Scientist: How does the starting antibody Fv sit on its target, an HTH hxlR-type domain-containing protein?

Target: MTADQSFLADCRARLAFDLLANTWNAVVIWALRHGPERPGALRERIGGISPKVLTETLRRLEFNGLVDRRAHPGSPPRVDYALTDLGHSLLPAIEAFGTWAFEHGDEVMAAQERASGD

Starting design: VH: EVQLVQSGAEVKKPGESLKISCKGSGYTFTDYFIGWVRQMPGKGLEWMGDIEMLESYITYSEKFKVQVTISADKSISTAYLQWSSLKASDTAMYYCARLIVWSKGEPEDALDYWGQGTLVTVSS VL: DIVMTQTPLSLSVTPGQPASISCRSSQSVLRSNGDTYLHWYLQKPGQSPQLLIYKVSNRASGVPDRFSGSGSGTDFTLKISRVEAEDVGVYYCSQDSDSSTTFGQGTKVEIK

Structure prediction before any mutation:
Amino acid sequence: MTADQSFLADCRARLAFDLLANTWNAVVIWALRHGPERPGALRERIGGISPKVLTETLRRLEFNGLVDRRAHPGSPPRVDYALTDLGHSLLPAIEAFGTWAFEHGDEVMAAQERASGD
Amino acid sequence: EVQLVQSGAEVKKPGESLKISCKGSGYTFTDYFIGWVRQMPGKGLEWMGDIEMLESYITYSEKFKVQVTISADKSISTAYLQWSSLKASDTAMYYCARLIVWSKGEPEDALDYWGQGTLVTVSS
Amino acid sequence: DIVMTQTPLSLSVTPGQPASISCRSSQSVLRSNGDTYLHWYLQKPGQSPQLLIYKVSNRASGVPDRFSGSGSGTDFTLKISRVEAEDVGVYYCSQDSDSSTTFGQGTKVEIK
Repeated sequence: MTADQSFLADCRARLAFDLLANTWNAVVIWALRHGPERPGALRERIGGISPKVLTETLRRLEFNGLVDRRAHPGSPPRVDYALTDLGHSLLPAIEAFGTWAFEHGDEVMAAQERASGD
Repeated sequence: EVQLVQSGAEVKKPGESLKISCKGSGYTFTDYFIGWVRQMPGKGLEWMGDIEMLESYITYSEKFKVQVTISADKSISTAYLQWSSLKASDTAMYYCARLIVWSKGEPEDALDYWGQGTLVTVSS
Repeated sequence: DIVMTQTPLSLSVTPGQPASISCRSSQSVLRSNGDTYLHWYLQKPGQSPQLLIYKVSNRASGVPDRFSGSGSGTDFTLKISRVEAEDVGVYYCSQDSDSSTTFGQGTKVEIK
């Protein structure tokens, strides 16, 4: 990695940040880290996500090539979702960001509380 | 052509049960939600709830969640709205509508196609 | 629940003149995903409602460009640049939050 690489002007860096800035994108990718899940099971594991928001998130992740929607034989067919290779490649970044939040989240909340208290 | 066809008008007495239907065609039924909307005579629109058609997860309005049951039969592309015991205050027009969650690479969450309505009259 | 308040409740418009309908929410309707799911519907006399504008400013398929939507935060507006006879009916705004949908009380538009 050279010093002349820049995330500030690179449209690819902005794309990556936009993908992770959506509250539920990272959460759903993380929830799929252990293999395919049906939407209902995924909703139960995540908690606090409505059926509409989960559907929106899964379709957005599919559109971006991060998950695959898999139909299985039946009438009607059963559906589950799995991370693609590209989706799996985001897990270390999500974990790193989660680790930072765990270590420093109280500092952020304290700053917010001071600003709100004024 | 996307169509939502509702069952016919009903005339009922208080205390009777009722199940009305909404059948979708011209699209992949399990990719969408179906919402139910009440319109009392001379009044505006009230969302009652919706059902996700793939796994039948239901969201109810707090106002309606103990008054009605929403369900679906995916094998015939049909959603249902049901009362176990009708009241005179249930007299209204009931619409089903398709909730389009995702289209053209972005979320929409709008009721884009509506059924023709089912008039339910409950009188002593 | 989020309360959607429309003004005016009734509007009488000379054909060819503009019309404007306001919709105000009791709290922000911005979803956690960063989008605003504020929609407009038209119910013509004797008909089912039809989608007119979705997500503040997007026209549904087949909706004439004389209809436009705008707004942000809690204040939203539907405008009709030149009202025609076929525009008569009741206009509803709605919000679609993570767990509920709420309609405004409606605005009846008539030709005078």

Colleague: All structures and outcomes here are computed, not measured. Binder residues carry HC or LC, for heavy or light chain, and each chain is numbered sequentially.

HC F33 rests against target P51, K52 and T55. In CDR-H3, HC V101 meets target T55 and E56, while HC W102 covers target R59, R60 and F63. CDR-H2 reaches target P39, G40 and V79, and LC D96 forms a salt bridge with target K52.

Scientist: Is predicted binding worse or better with HC T59V + LC Y37R?

Colleague: Far worse. The original residues only graze target P51 and E56, respectively, and the candidate has no reliable pose, so contacts don't explain the drop.

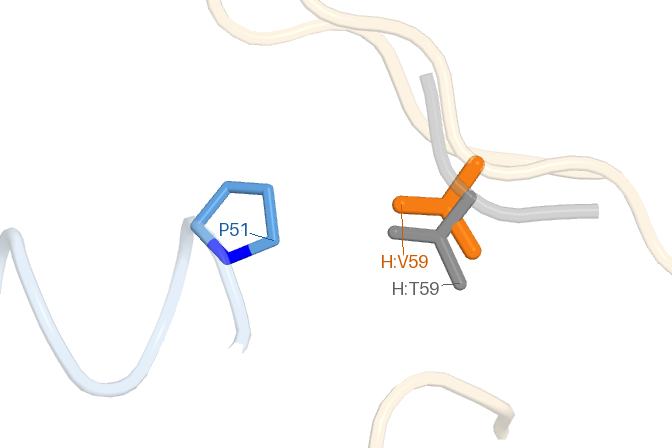
HC T59V near target P51, with the old side chain gray, the new one orange and target residues blue. Here and below, any dashes link polar atoms that lie close in one sampled model; the description keeps to bonds found in a majority of the models.

Scientist: Would the antibody bind better or worse after HC E52Y + HC W102Q + LC R31K?

Colleague: Much worse, the prediction says, with no dependable placement. Glutamine may lack the surface that HC W102 spreads over target R59, R60 and F63. Enlarging HC E52 near target P51, or disturbing LC R31's salt bridge to target E56, could also hurt.

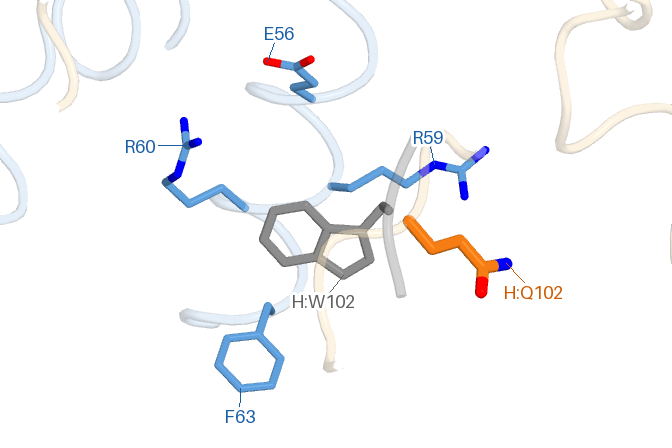
HC W102Q laid onto the earlier pose, beside target E56, R59, R60 and F63.

Scientist: Is the HC F33R + HC V101G candidate a stronger binder?

Colleague: No, it's predicted to be far weaker, and its position is uncertain. Arginine brings positive charge toward target K52, and glycine removes the side chain touching target T55 and E56. Either could undermine the fit.

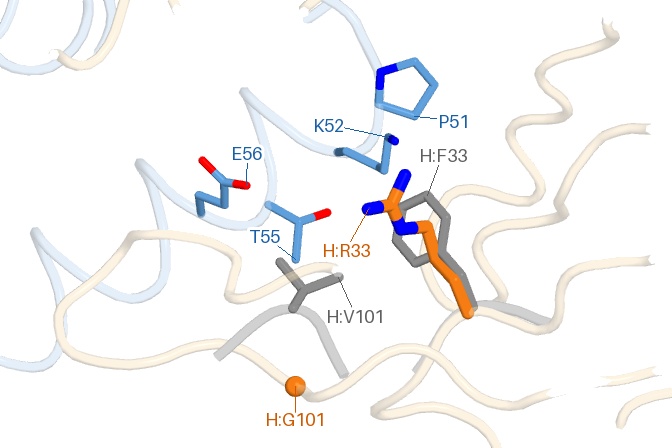
HC F33R + HC V101G laid onto the earlier pose, beside target P51, K52, T55 and E56.

Scientist: If HC K104R + HC G105S + HC D109Y were the only changes, would binding remain the same?

Colleague: No, predicted binding increases, making this the running best. HC D109 holds a negative charge near target E56, whereas tyrosine hydrogen-bonds to that glutamate and lies against it and target K52. HC R104 gains contact with target F63, HC S105 makes no lasting contact, and HC D50 gains a salt bridge to target K52. Relieving repulsion plausibly helps, though no substitution is isolated.

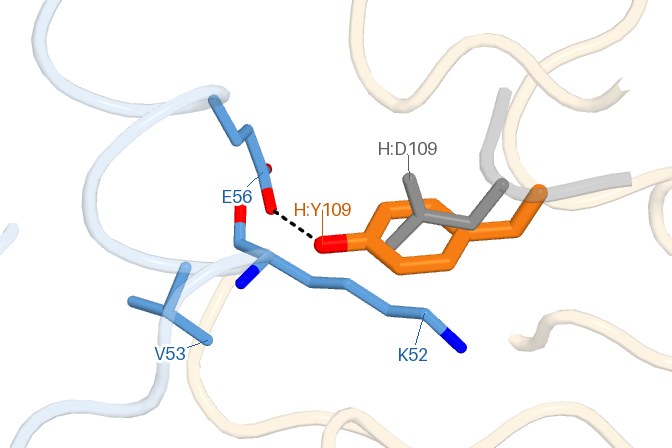
HC D109Y with target K52, V53 and E56.

Scientist: From there, is binding worse or better with HC D31W + HC E52Y + LC D35Q?

Colleague: Worse, as modelled. HC 31 trades a salt bridge with target R59 for packing against target R69 and V79. HC Y52 meets target P51, and LC 35 stays unengaged. The added packing may not repay the lost charge pair.

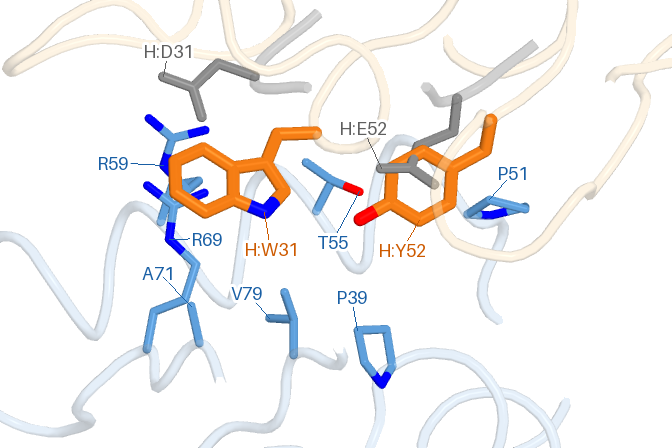
HC D31W + HC E52Y with target P51, T55, R59, R69 and V79.

Scientist: Would it bind better or worse after HC E55Y + HC Y109A?

Colleague: Far worse, by prediction, and no convincing pose emerges. The substitutions remove the acid paired with target R38 and the ring lying against target K52 and E56. Their costs can't be separated.

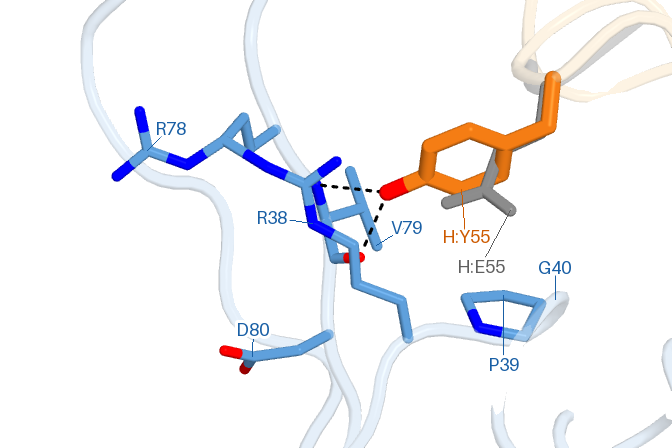
HC E55Y with target R38, P39, G40 and V79.

Scientist: Is the HC T28D + HC Y57S candidate a stronger binder?

Colleague: Yes, it's predicted to be stronger and becomes the running best. Serine keeps contact with target P51 but gives up tyrosine's packing and hydrogen bond at target G40. HC D28, like the threonine before it, has no stable partner. Nearby, HC T30 gains a hydrogen bond and HC D31 a salt bridge, both with target R69, so the benefit may be indirect.

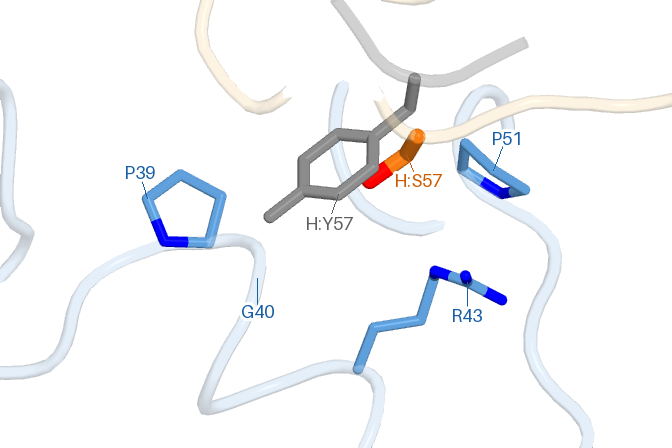
HC Y57S with target P39, G40, R43 and P51.

Scientist: If only HC L54V + HC S57Y + HC Y109N differed from the running best, would binding stay the same?

Colleague: No, it's expected to fall sharply. Valine still touches target V79 and HC Y57 regains target G40, but asparagine loses the hold on target K52 and E56. That loss is a plausible cause.

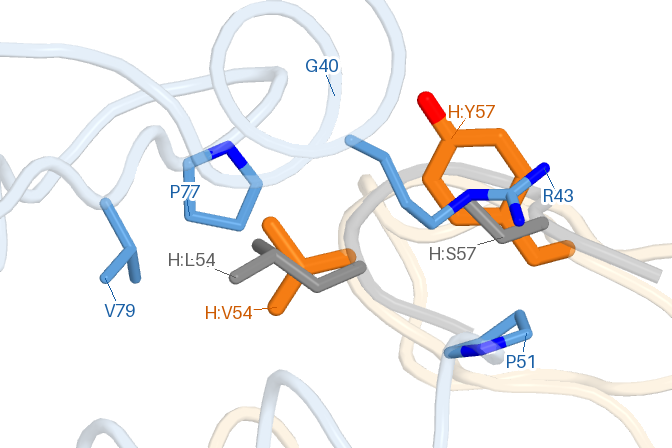
HC L54V + HC S57Y with target G40, P51 and V79.

Scientist: Is predicted binding worse or better with HC L54E + HC S57Y + HC Y109N?

Colleague: Much worse. Glutamate also reaches target V79, and HC Y57 hydrogen-bonds to target G40's backbone. However, HC N109 only brushes target K52, and HC T30 loses a hydrogen bond to target R69. Large drops with two different residues at HC 54 cast suspicion on the shared substitutions.

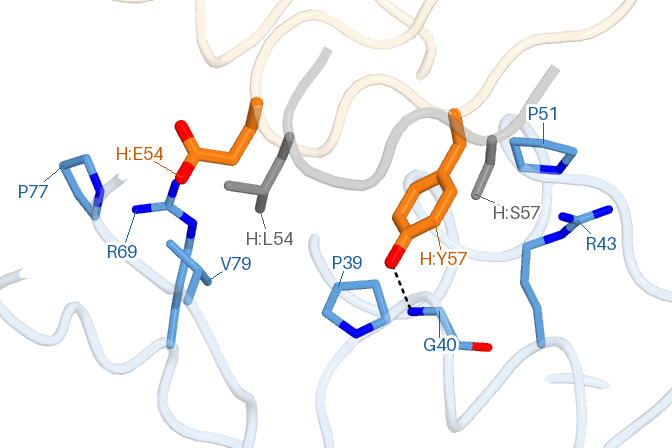
HC L54E + HC S57Y with target G40, P51, R69 and V79.

Scientist: Would the antibody bind better or worse after HC T30E + HC V101Y + LC D96N?

Colleague: Far worse in the prediction, without a trustworthy pose. Tyrosine may crowd the spot where valine meets target K52, T55 and E56. LC N96 cannot keep the salt bridge to target K52, and replacing HC T30 risks its hydrogen bond to target R69.

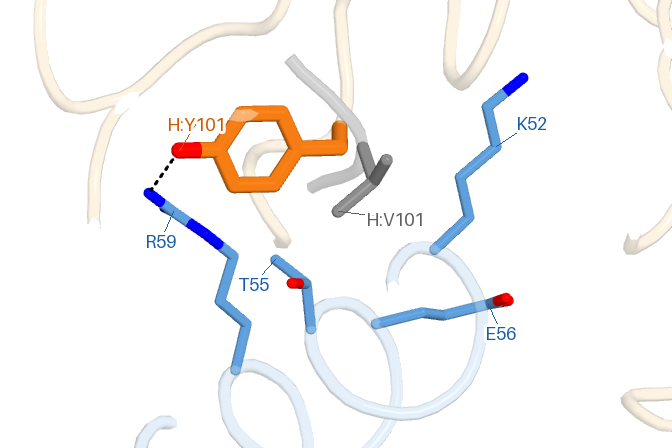
HC V101Y with target K52, T55, E56 and R59.

Scientist: Is the HC S57Y + HC Y109D candidate a stronger binder?

Colleague: No, its computed binding is far weaker. HC Y57 adds contact with target P39 and G40, but HC D109 lets go of target K52 and E56, perhaps repelled by the glutamate. HC T30 and HC D31 also lose bonds to target R69. As with asparagine, the missing ring at HC 109 may matter, though HC S57Y accompanies both.

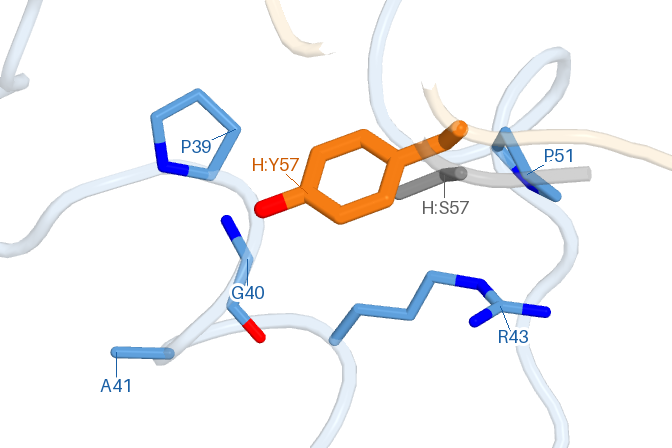
HC S57Y with target P39, G40, R43 and P51.

Scientist: With HC D31E + HC E55T + HC E108Q as the only differences, would binding remain the same?

Colleague: No, it's predicted to increase, and this becomes the running best. HC E31 keeps the salt bridge to target R59 but not R69. HC T55 touches target P39 without the old bridge to target R38, and HC Q108 loses a faint contact with target R60.

Elsewhere, HC E52 gains a hydrogen bond to target T55, HC L99 meets target K52, and HC K74 no longer sits near the like-charged target R38. These may outweigh the losses, which include LC R31's bridge to target E56, but the contacts give no clear explanation.

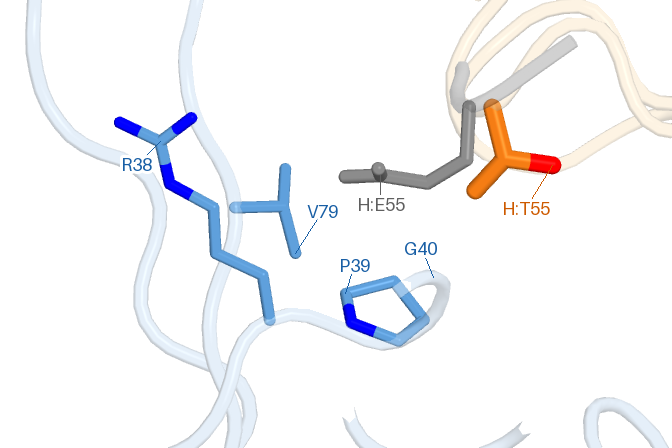
HC E55T with target R38, P39, G40 and V79.

Scientist: Is binding worse or better with HC R104K + HC Y109F + LC R31K?

Colleague: Worse, as predicted. Phenylalanine preserves the packing but lacks the hydroxyl for hydrogen bonds to target E56 and the backbone of target K52. LC D98 also loses hydrogen bonds to target S50 and K52. The other two positions hardly engage the target before or after, so the hydroxyl is the likeliest explanation, though unproven.

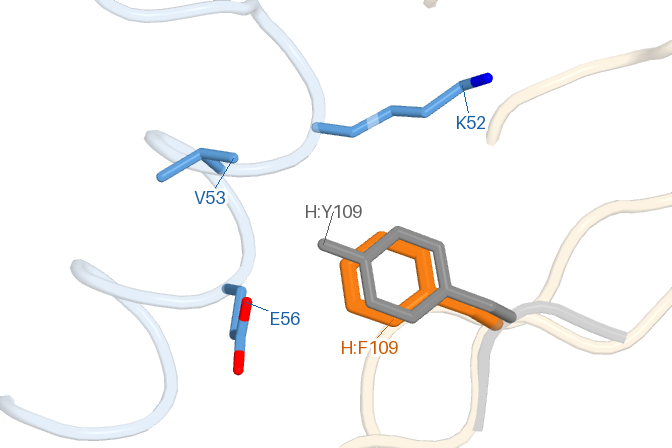
HC Y109F with target K52, V53 and E56.

Scientist: Would it bind better or worse after HC D50W + HC S57D + HC V101L?

Colleague: The prediction is much worse, with no settled pose. Tryptophan removes a salt bridge to target K52, aspartate puts charge beside the nonpolar target P51, and leucine may fit poorly against target K52, T55 and E56. Any could contribute.

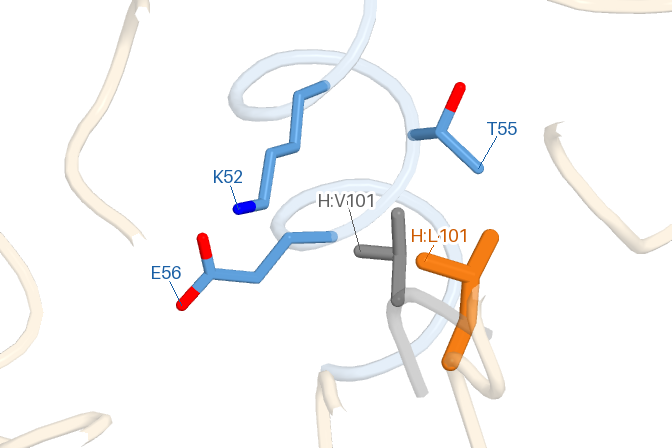
HC V101L with target K52, T55 and E56.

Scientist: Which design is best overall?

Colleague: The one carrying HC T28D + HC D31E + HC E55T + HC Y57S + HC K104R + HC G105S + HC E108Q + HC D109Y. Its predicted binding is far better than the starting design's, and its interface is confidently modelled.

Final design: VH: EVQLVQSGAEVKKPGESLKISCKGSGYDFTEYFIGWVRQMPGKGLEWMGDIEMLTSSITYSEKFKVQVTISADKSISTAYLQWSSLKASDTAMYYCARLIVWSRSEPQYALDYWGQGTLVTVSS VL: DIVMTQTPLSLSVTPGQPASISCRSSQSVLRSNGDTYLHWYLQKPGQSPQLLIYKVSNRASGVPDRFSGSGSGTDFTLKISRVEAEDVGVYYCSQDSDSSTTFGQGTKVEIK

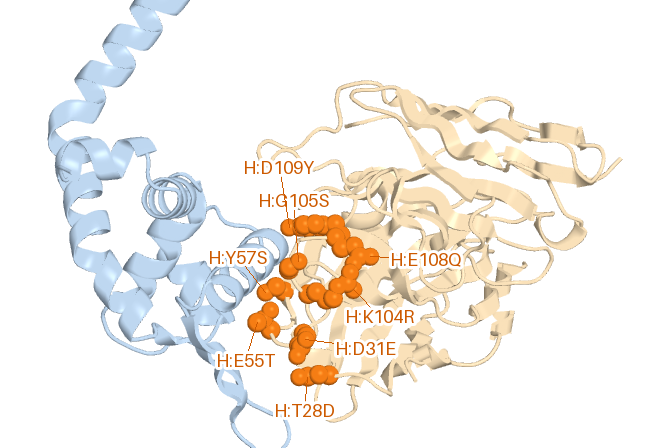
The final complex, with the target pale blue, the binder pale orange and side chains that differ from the start as orange spheres.

Scientist: What does this target want from a binder?

Colleague: The substitutions come in groups, so individual preferences are inferences. The predictions favor close packing along the target helix from P51 to F63: aromatic rings at HC 33 and HC 102, compact valine at HC 101, and tyrosine at HC 109 for both ring and hydroxyl. They favor acids at HC 50 and LC 96 facing target K52, and at HC 31 facing target R59. HC T30 and LC D98 add hydrogen bonds, while small polar residues suit HC 55 and HC 57.

They disfavor combinations that strip those rings, resize HC V101, remove the acids around target K52, or put an acid at HC 109 beside target E56.